# Fitting an antibody to a bacterial DNA methyltransferase

How can an antibody cover a surface where aromatic rings and aliphatic side chains lie among charged and polar groups? Burying the former is generally favorable, while the latter need new partners for the water they lose. The target here, a bacterial DNA methyltransferase, poses this problem to an antibody Fv.

Target sequence: MAVIQLSPFSKKVIETILKIPKGKVATYKQIAELAGKPQGARGVSWILHSCSTTYKLPWHRVLNSQGRISFEVESRNYREQKKKLEKEGVEFSADGKLDLLKFQWSKRPAKSKSQASKPKMFS

Starting antibody: VH: QVQLVQSGAEVKKPGSSVKVSCKASGYTFTDYGMNWVRQAPGQGLEYLGIIIPEDNLINYNEKFKGRVTITADKSTSTAYMELSSLRSEDTAVYYCARAELDRRAGSPSMDVWGQGTMVTVSS VL: DVVMTQSPLSLPVTLGQPASISCRSSQSLHSGWSSTFVYWFQQRPGQSPRRLIYQNSKLSSGVPDRFSGSGSGTDFTLKISRVEAEDVGVYYCMQELNGRATFGQGTKLEIK

Predicted starting complex, target first:
């Protein structure tokens, strides 16, 4: 029986990824920052590799700060990620980049009030 | 040149603990992970787990029921594996092996191996 | 757990002849992000393992091109086009789906 031992950082990364809305993306750096370790982007990649199946993470919604899929272009994983994002309405330019201003998930406070009155970081 | 140099052979009694070290040189320690693998005499390779030192992220093979502890010291570029409650079947050569943290390929990659540490458990 | 099953476990080969080692996984190694590849390692007598092949078919630096890897799904193969005396040792396949490595049982290659 194999069990992943989750650090507080790993738990927060998993929670953050699960919250990325359909049709939006987040960068590895954004997730690391939200999870409390601004330098932890490689750790986010490891968690995606080791935990995506177990926790049913929407891993396709995570990409790099250049607005590009990190997998090798034309690889099976690259095509799968791109197809999943396009099915959710995300658009890529001819050179494989998406517009982060349009598609990047808005950052939010870790705790917010329910209801329409809760504050937002953008808007 | 990339090198992984492990601590020397150990002879232990059942019920005690052993801590094997793996000192890395020739690369940026925090850019990589470190795997631990063992090999009982005349037997195959058995995976123990991995640490990502930059973020202290650890994944264990739970077959060992919490008897394995993997740590790293970034200041000395050294990874450690400690096995407690030793049994005669823990007699093995213990290896460290470097892992590339490639966002495209995942981990472990085990591109560089230490020389191995013989741990003998006998009464 | 993904079980990797190697065949044969013992492989006597005449110098200069080809050799082939099979490795089968108990389940598909593709799972979205968690997708993994097969690795092949060589362990010469008295030595640490050495990576030969990664990502199913890519040769590691310094590995002669008489070694090749292939396969997909659950079936993977390591081939040596012409066995040399230095190829004696034990060969292991490995997978790391979900960041959890498992090894095949090993194939002992000997010159007959």
């Amino acid at each position: 029986m194999a069990v992943i031992q989750l650090s507080p950082f790993s738990k927060k990364v998993i929670e953050t990824i699960l919250k990325i809305p359909k049709g939006k993306v987040a960068t590895y750096k954004q997730i690391a920052e939200l999870a409390g370790k601004p330098q932890g982007a490689r750790g986010v990649s490891w968690i995606l590799h080791s935990c995506s199946t177990t926790y049913k993470l929407p891993w396709h919604r995570v990409l790099n700060s250049q607005g590009r899929i990190s997998f090798e272009v034309e690889s099976r994983n690259y095509r799968e990620q791109k197809k999943k994002l396009e099915k959710e309405g995300v658009e890529f330019s001819a050179d494989g980049k998406l517009d982060l201003l349009k598609f990047q998930w808005s950052k939010r406070p870790a705790k917010s009030k329910s209801q329409a009155s809760k504050p937002k970081m953008f808007s | 040149q990339v090198q992984l140099v492990q601590s020397g052979a150990e002879v232990k009694k059942p019920g005690s603990s052993v801590k094997v070290s793996c000192k890395a040189s020739g690369y940026t320690f925090t850019d990589y992970g470190m795997n631990w693998v063992r090999q009982a005499p005349g037997q195959g390779l058995e995976y123990l787990g991995i640490i990502i030192p930059e973020d202290n992220l650890i994944n264990y093979n739970e077959k060992f029921k919490g008897r394995v502890t993997i740590t790293a010291d970034k200041s000395t570029s050294t990874a450690y594996m400690e096995l407690s409650s030793l049994r005669s079947e823990d007699t093995a050569v213990y290896y460290c092996a470097r892992a590339e943290l490639d966002r495209r390929a995942g981990s472990p990659s085990m591109d560089v191996w230490g020389q191995g540490t013989m741990v003998t458990v006998s009464s | 757990d993904v079980v990797m099953t190697q065949s044969p476990l013992s492989l006597p080969v005449t110098l200069g002849q080809p050799a082939s080692i099979s490795c089968r996984s108990s389940q598909s190694l593709h799972s979205g992000w968690s997708s993994t590849f097969v690795y092949w390692f060589q362990q010469r007598p008295g030595q640490s393992p050495r990576r030969l092949i990664y990502q199913n078919s890519k040769l590691s630096s310094g590995v002669p091109d008489r070694f090749s890897g292939s396969g997909s799904g659950t079936d993977f193969t390591l081939k040596i086009s012409r066995v040399e005396a230095e190829d004696v040792g034990v060969y292991y396949c490995m997978q790391e789906l979900n960041g959890r490595a498992t090894f095949g049982q090993g194939t002992k290659l000997e010159i007959k």

Every structure and binding outcome below is predicted by computation rather than measured. Antibody residues are marked heavy or light and numbered sequentially along each chain. Each design is made from, and compared with, the parent, meaning the best design so far.

## Design 1: light Trp33Gln

Problem: Light Trp33 in CDR-L1 lies against target Tyr28, Leu48, His49, Trp59 and Phe71. What does glutamine do here?

Solution: Predicted binding is essentially unchanged, and the parent stays. Glutamine still reaches target Leu48, Trp59 and Phe71, which may be contact enough.

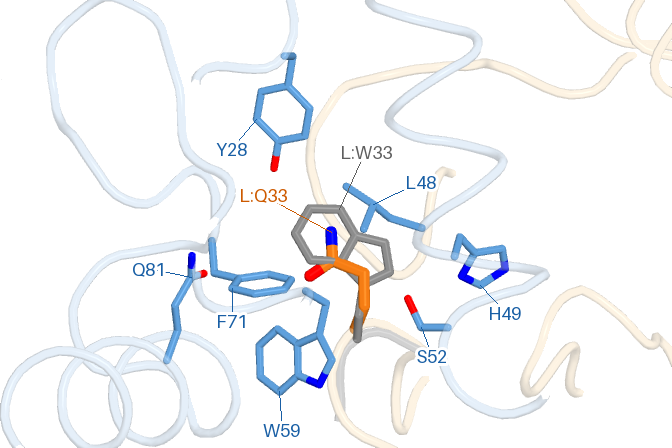
Light Trp33Gln near target Leu48, Trp59 and Phe71, with the old side chain gray, the new one orange and target residues blue. The close-ups each come from a single predicted structure, whose polar contacts are dashed; the text goes by what most predictions agree on, which may be fewer bonds.

## Design 2: heavy Arg104Tyr + Ser107Tyr

Problem: In CDR-H3, heavy Arg104 contacts target Ser70 and Phe71, while heavy Ser107 grazes target Trp46. How do tyrosines compare?

Solution: Predicted binding is about level, so neither is kept. Heavy Tyr104 meets target Asn64 and Ser70, and heavy Tyr107 touches target His49 and hydrogen-bonds to the target Ser45 backbone. Gains and losses may cancel.

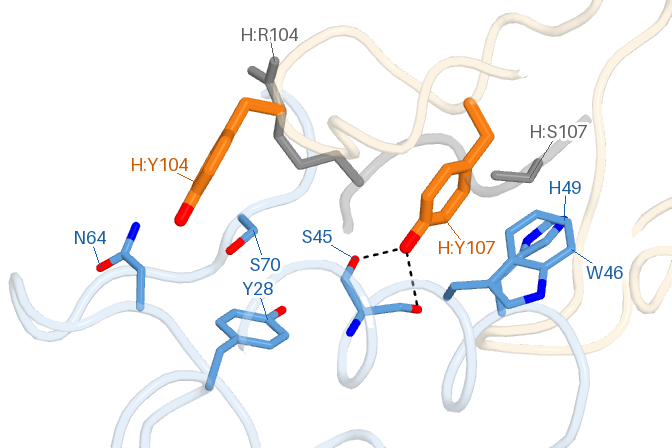
Heavy Arg104Tyr + Ser107Tyr near target Ser45, His49, Asn64 and Ser70, with the parent overlaid on the new pose.

## Design 3: light His30Ser + Trp33Phe

Problem: Light His30 in CDR-L1 touches target Arg76 and hydrogen-bonds to target Glu80, while light Trp33 covers the patch around target Trp59. What if both shrink?

Solution: The model finds binding about as likely, and the parent remains. Serine loses the hydrogen bond, but phenylalanine keeps the patch except target Tyr28, suggesting that tryptophan's full ring system is dispensable.

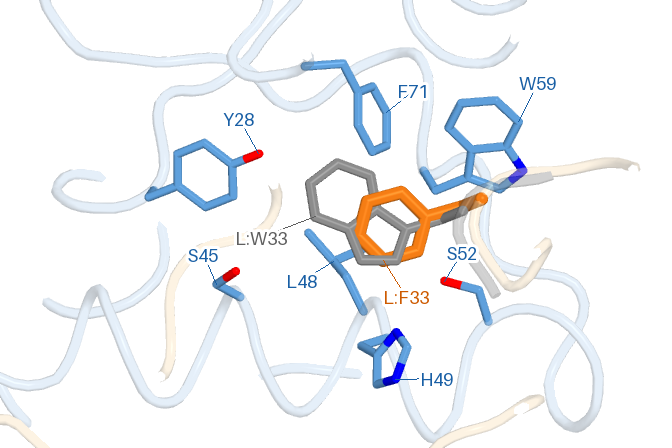
Light Trp33Phe beside target Leu48, His49, Trp59 and Phe71.

## Design 4: heavy Asp31Ser

Problem: Heavy Asp31 in CDR-H1 forms a salt bridge with target Arg42. What follows from a neutral serine?

Solution: Predicted binding holds steady, and the substitution is set aside. Serine touches target Arg42 without the bridge, so that charge pair apparently contributes little.

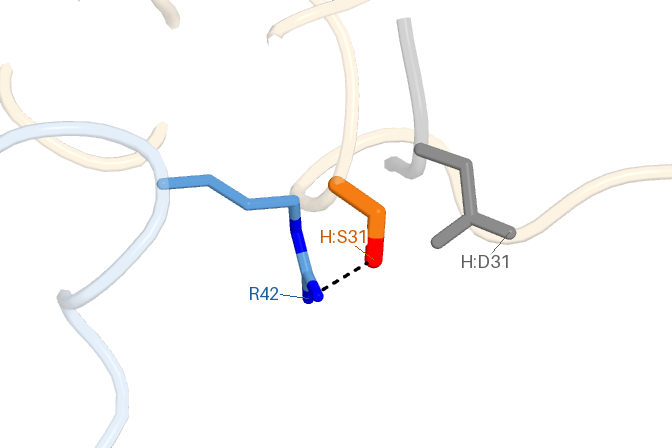
Heavy Asp31Ser beside target Arg42.

## Design 5: light His30Arg + Gly32Asn

Problem: Light His30 contacts target Arg76 and Glu80, and light Gly32 skims target Trp59, Asn77 and Glu80. How do arginine and asparagine fare?

Solution: With predicted binding much the same, the parent stands. Light Asn32 rests on target Trp59, perhaps offsetting lost hydrogen bonds and the repulsion between light Arg30 and target Arg76.

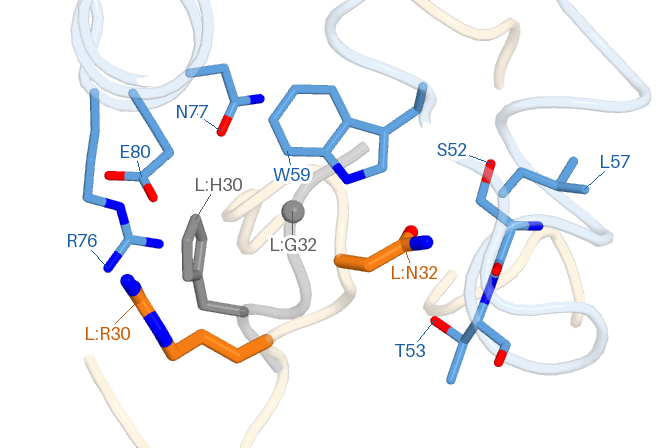
Light His30Arg + Gly32Asn near target Trp59, Arg76, Asn77 and Glu80.

## Design 6: light Ser35Asn

Problem: Light Ser35 in CDR-L1 only brushes target His49 and Asn77. Does asparagine alter the prediction?

Solution: Predicted binding is effectively unchanged, so serine stays. Asparagine hydrogen-bonds to target Asn77, but light Ser34 loses its bond to the target His49 backbone, plausibly an even trade.

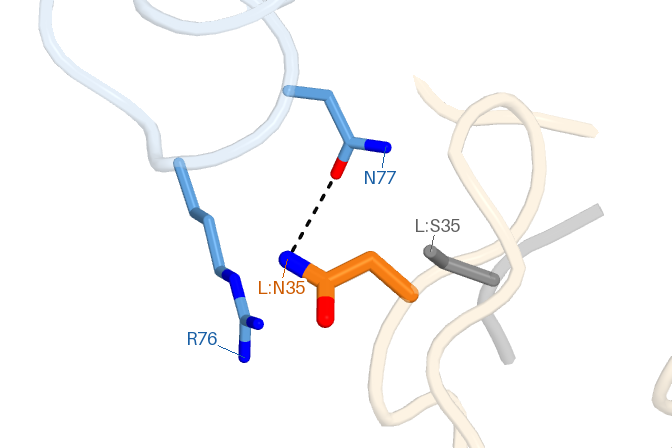
Light Ser35Asn beside target Arg76 and Asn77.

## Design 7: light Ser34Thr

Problem: Light Ser34 hydrogen-bonds to the target His49 backbone. What does threonine's extra methyl group do?

Solution: This is a comparable predicted binder and is not carried forward. Threonine touches target Ser52 and hydrogen-bonds to target Thr53, so the loop seems to accept alternative polar partners.

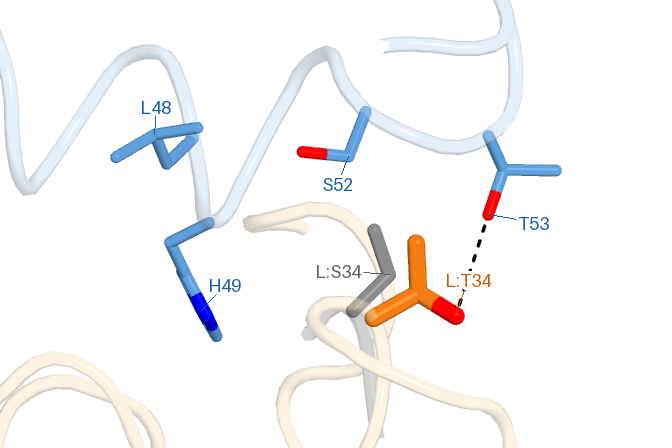
Light Ser34Thr near target His49, Ser52 and Thr53.

## Design 8: heavy Pro108Ile

Problem: Heavy Pro108 in CDR-H3 has no consistent target contact. What happens with isoleucine?

Solution: Predicted binding is improved, and this design becomes the parent. Isoleucine reaches target Trp46, and burying its hydrocarbon against the indole ring probably helps. Removing proline may also free the backbone.

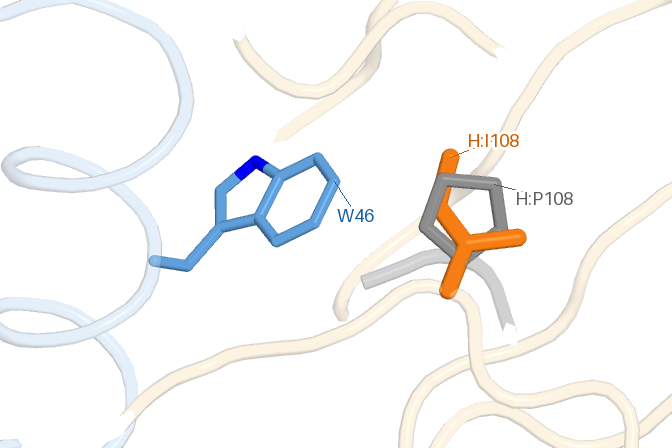
Heavy Pro108Ile beside target Trp46.

## Design 9: heavy Asp55Tyr

Problem: Heavy Asp55 in CDR-H2 touches target Phe9 and hydrogen-bonds to the target Gly43 backbone. How does tyrosine fare?

Solution: The result is a poorer predicted binder and is dropped. Tyrosine keeps those contacts and adds a backbone hydrogen bond to target Ser7, but heavy Ile108 leaves target Trp46 and light-chain bonds to target His49 disappear. The bulky ring may unsettle the fit elsewhere.

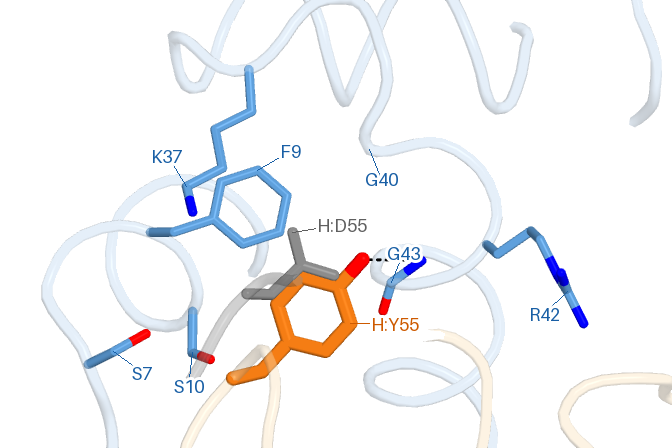
Heavy Asp55Tyr near target Ser7, Phe9 and Gly43.

## Design 10: heavy Asn56Leu

Problem: Heavy Asn56 in CDR-H2 makes no lasting target contact. What happens with leucine?

Solution: Predicted binding is reduced, so asparagine stays. Leucine finds no steady partner either, and the contacts do not explain the loss.

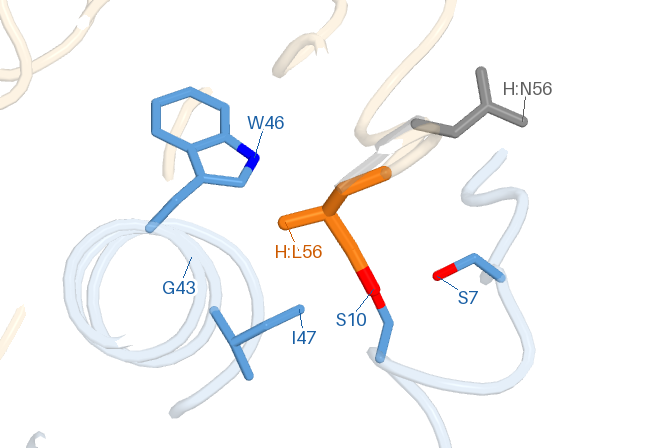
Heavy Asn56Leu with target Ser7, Ser10, Trp46 and Ile47.

## Design 11: heavy Asp55Val + Asp102Gln

Problem: Heavy Asp55 contacts target Phe9 and Gly43, while heavy Asp102 in CDR-H3 grazes target Ser45. What if both lose their charge?

Solution: By the model, this design is more likely to bind, and it becomes the parent. The pose shifts. Heavy Val55 nestles against target Phe9, Gly43 and Ile47, with backbone hydrogen bonds to target Ser7 and Ser10. Heavy Leu57 reaches target Ile4 and Leu6, and heavy Glu54 forms a salt bridge with target Arg42, while heavy Gln102 has no steady contact. Compact valine plausibly suits this nonpolar patch, although the substitutions are not tested separately.

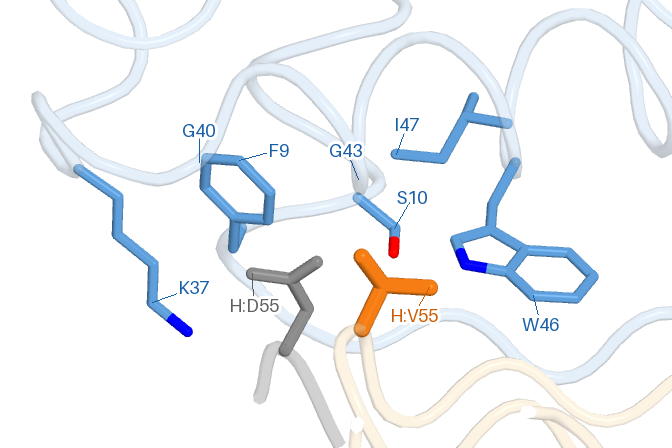
Heavy Asp55Val near target Phe9, Ser10, Gly43 and Ile47.

## Design 12: heavy Tyr32Asn

Problem: Heavy Tyr32 in CDR-H1 scarcely reaches target Trp46. What does the smaller asparagine do?

Solution: There is no clear change in predicted binding, and tyrosine is retained. Asparagine also just skims target Trp46. Other contacts rearrange, but neither side chain appears to contribute much directly.

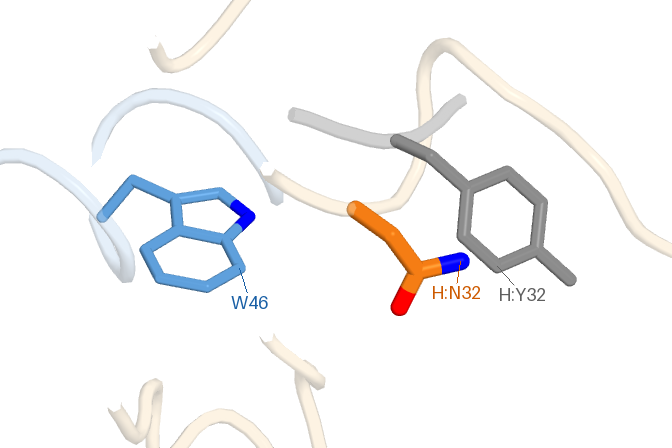
Heavy Tyr32Asn beside target Trp46.

## Design 13: heavy Val55Gln

Problem: Heavy Val55 sits against target Phe9, Gly43 and Ile47, its backbone bonded to target Ser7 and Ser10. How does glutamine compare?

Solution: The model makes binding less likely, so valine stays. In a shifted pose, glutamine contacts target Phe9, Lys37, Gly40 and Gly43 but loses target Ile47 and the backbone bonds. Heavy Leu57 also leaves target Ile4 and Leu6. Alongside aspartate and tyrosine, this suggests that the position prefers something both small and nonpolar.

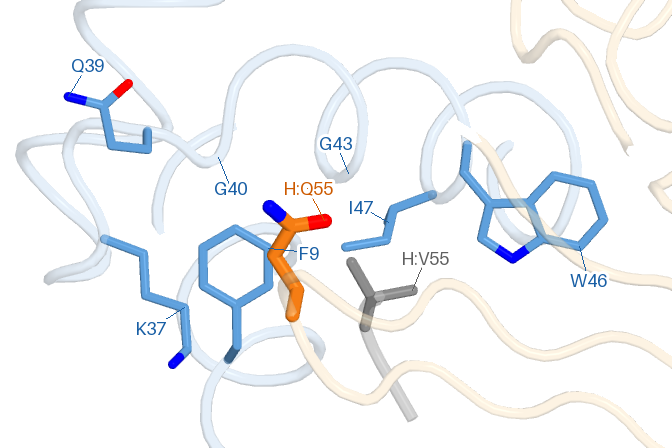
Heavy Val55Gln near target Phe9, Lys37, Gly43 and Ile47.

## Design 14: heavy Gly106Phe

Problem: Heavy Gly106 in CDR-H3 lightly touches target His49. What comes of adding an aromatic ring?

Solution: Predicted binding is reduced, and glycine is kept. Phenylalanine does lie against target His49, so contacts alone give no explanation. The loop may need glycine's flexibility or small size.

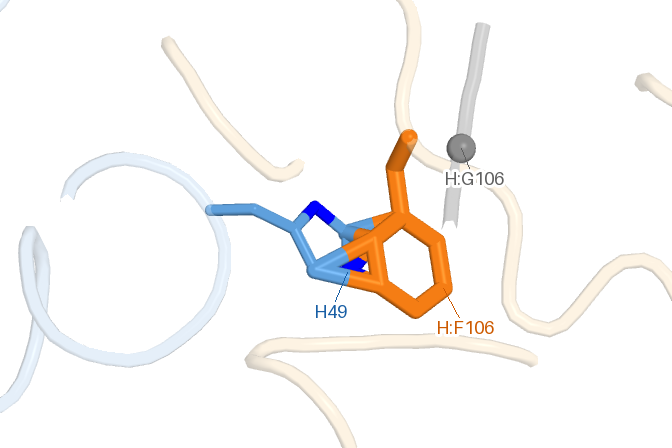
Heavy Gly106Phe beside target His49.

## Design 15: heavy Asp31Asn

Problem: In this parent, heavy Asp31 makes a backbone hydrogen bond to target Arg42. What if its acid becomes an amide?

Solution: This is a better predicted binder and replaces the parent. Asparagine keeps the bond and also rests against target Arg42. Serine made no clear difference in an earlier parent, so the amide's fit in this pose is a likelier cause than charge removal alone.

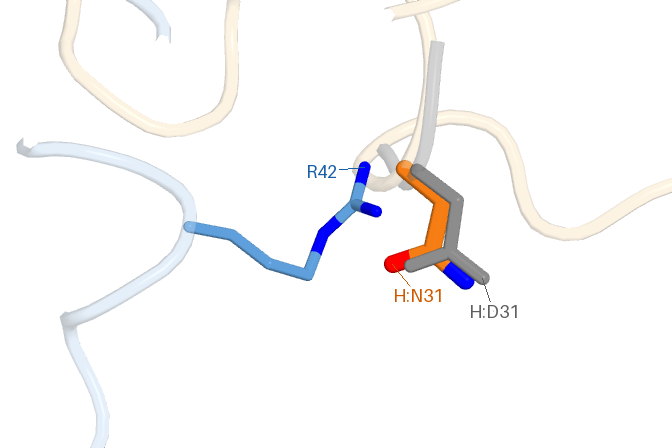
Heavy Asp31Asn beside target Arg42.

## Design 16: light Asn98His

Problem: Light Asn98 in CDR-L3 touches and hydrogen-bonds to target Thr53. How does histidine fare?

Solution: Histidine gives a poorer predicted binder and is not kept. The local contacts survive, but heavy Asn56 loses its backbone bond with target Ser7, heavy Glu62 leaves target Val3, and heavy Leu101 leaves target His49. The larger ring may nudge the wider interface out of alignment.

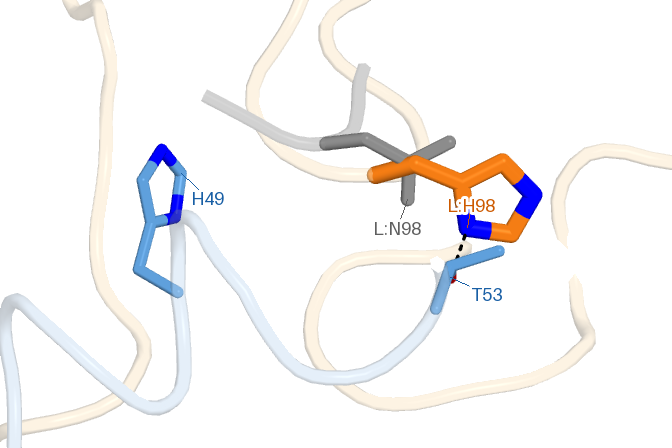
Light Asn98His near target His49 and Thr53.

## What this target wants

Design 15 is the best overall. It carries heavy Asp31Asn + Asp55Val + Asp102Gln + Pro108Ile and is a far better predicted binder than the start, with a confidently modelled interface.

Final antibody: VH: QVQLVQSGAEVKKPGSSVKVSCKASGYTFTNYGMNWVRQAPGQGLEYLGIIIPEVNLINYNEKFKGRVTITADKSTSTAYMELSSLRSEDTAVYYCARAELQRRAGSISMDVWGQGTMVTVSS VL: DVVMTQSPLSLPVTLGQPASISCRSSQSLHSGWSSTFVYWFQQRPGQSPRRLIYQNSKLSSGVPDRFSGSGSGTDFTLKISRVEAEDVGVYYCMQELNGRATFGQGTKLEIK

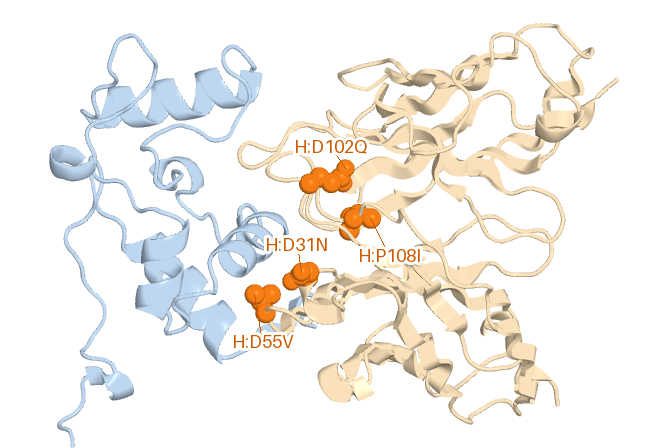
The final complex, with the target pale blue, the antibody pale orange and side chains that differ from the start as orange spheres.

The predictions favor a CDR-H2 that runs along the target's N-terminal segment, with heavy Asn56, Ile58 and framework Tyr60 pairing backbone to backbone with target Ser7, Gln5 and Val3. They favor a compact nonpolar side chain at heavy 55, facing target Phe9 and Ile47, with heavy Leu57 alongside. Elsewhere they prefer isoleucine at heavy 108, although its contact with target Trp46 is not evident in the final model, and asparagine at heavy 31 against target Arg42.

CDR-L1 covers the patch around target Trp59 and tolerates every substitution tried, without predicted gain. The choices to avoid, by the model, are tyrosine or glutamine at heavy 55, leucine at heavy 56, phenylalanine at heavy 106 and histidine at light 98. Several of these keep or add local contacts, so judge a substitution by its predicted effect on the whole interface.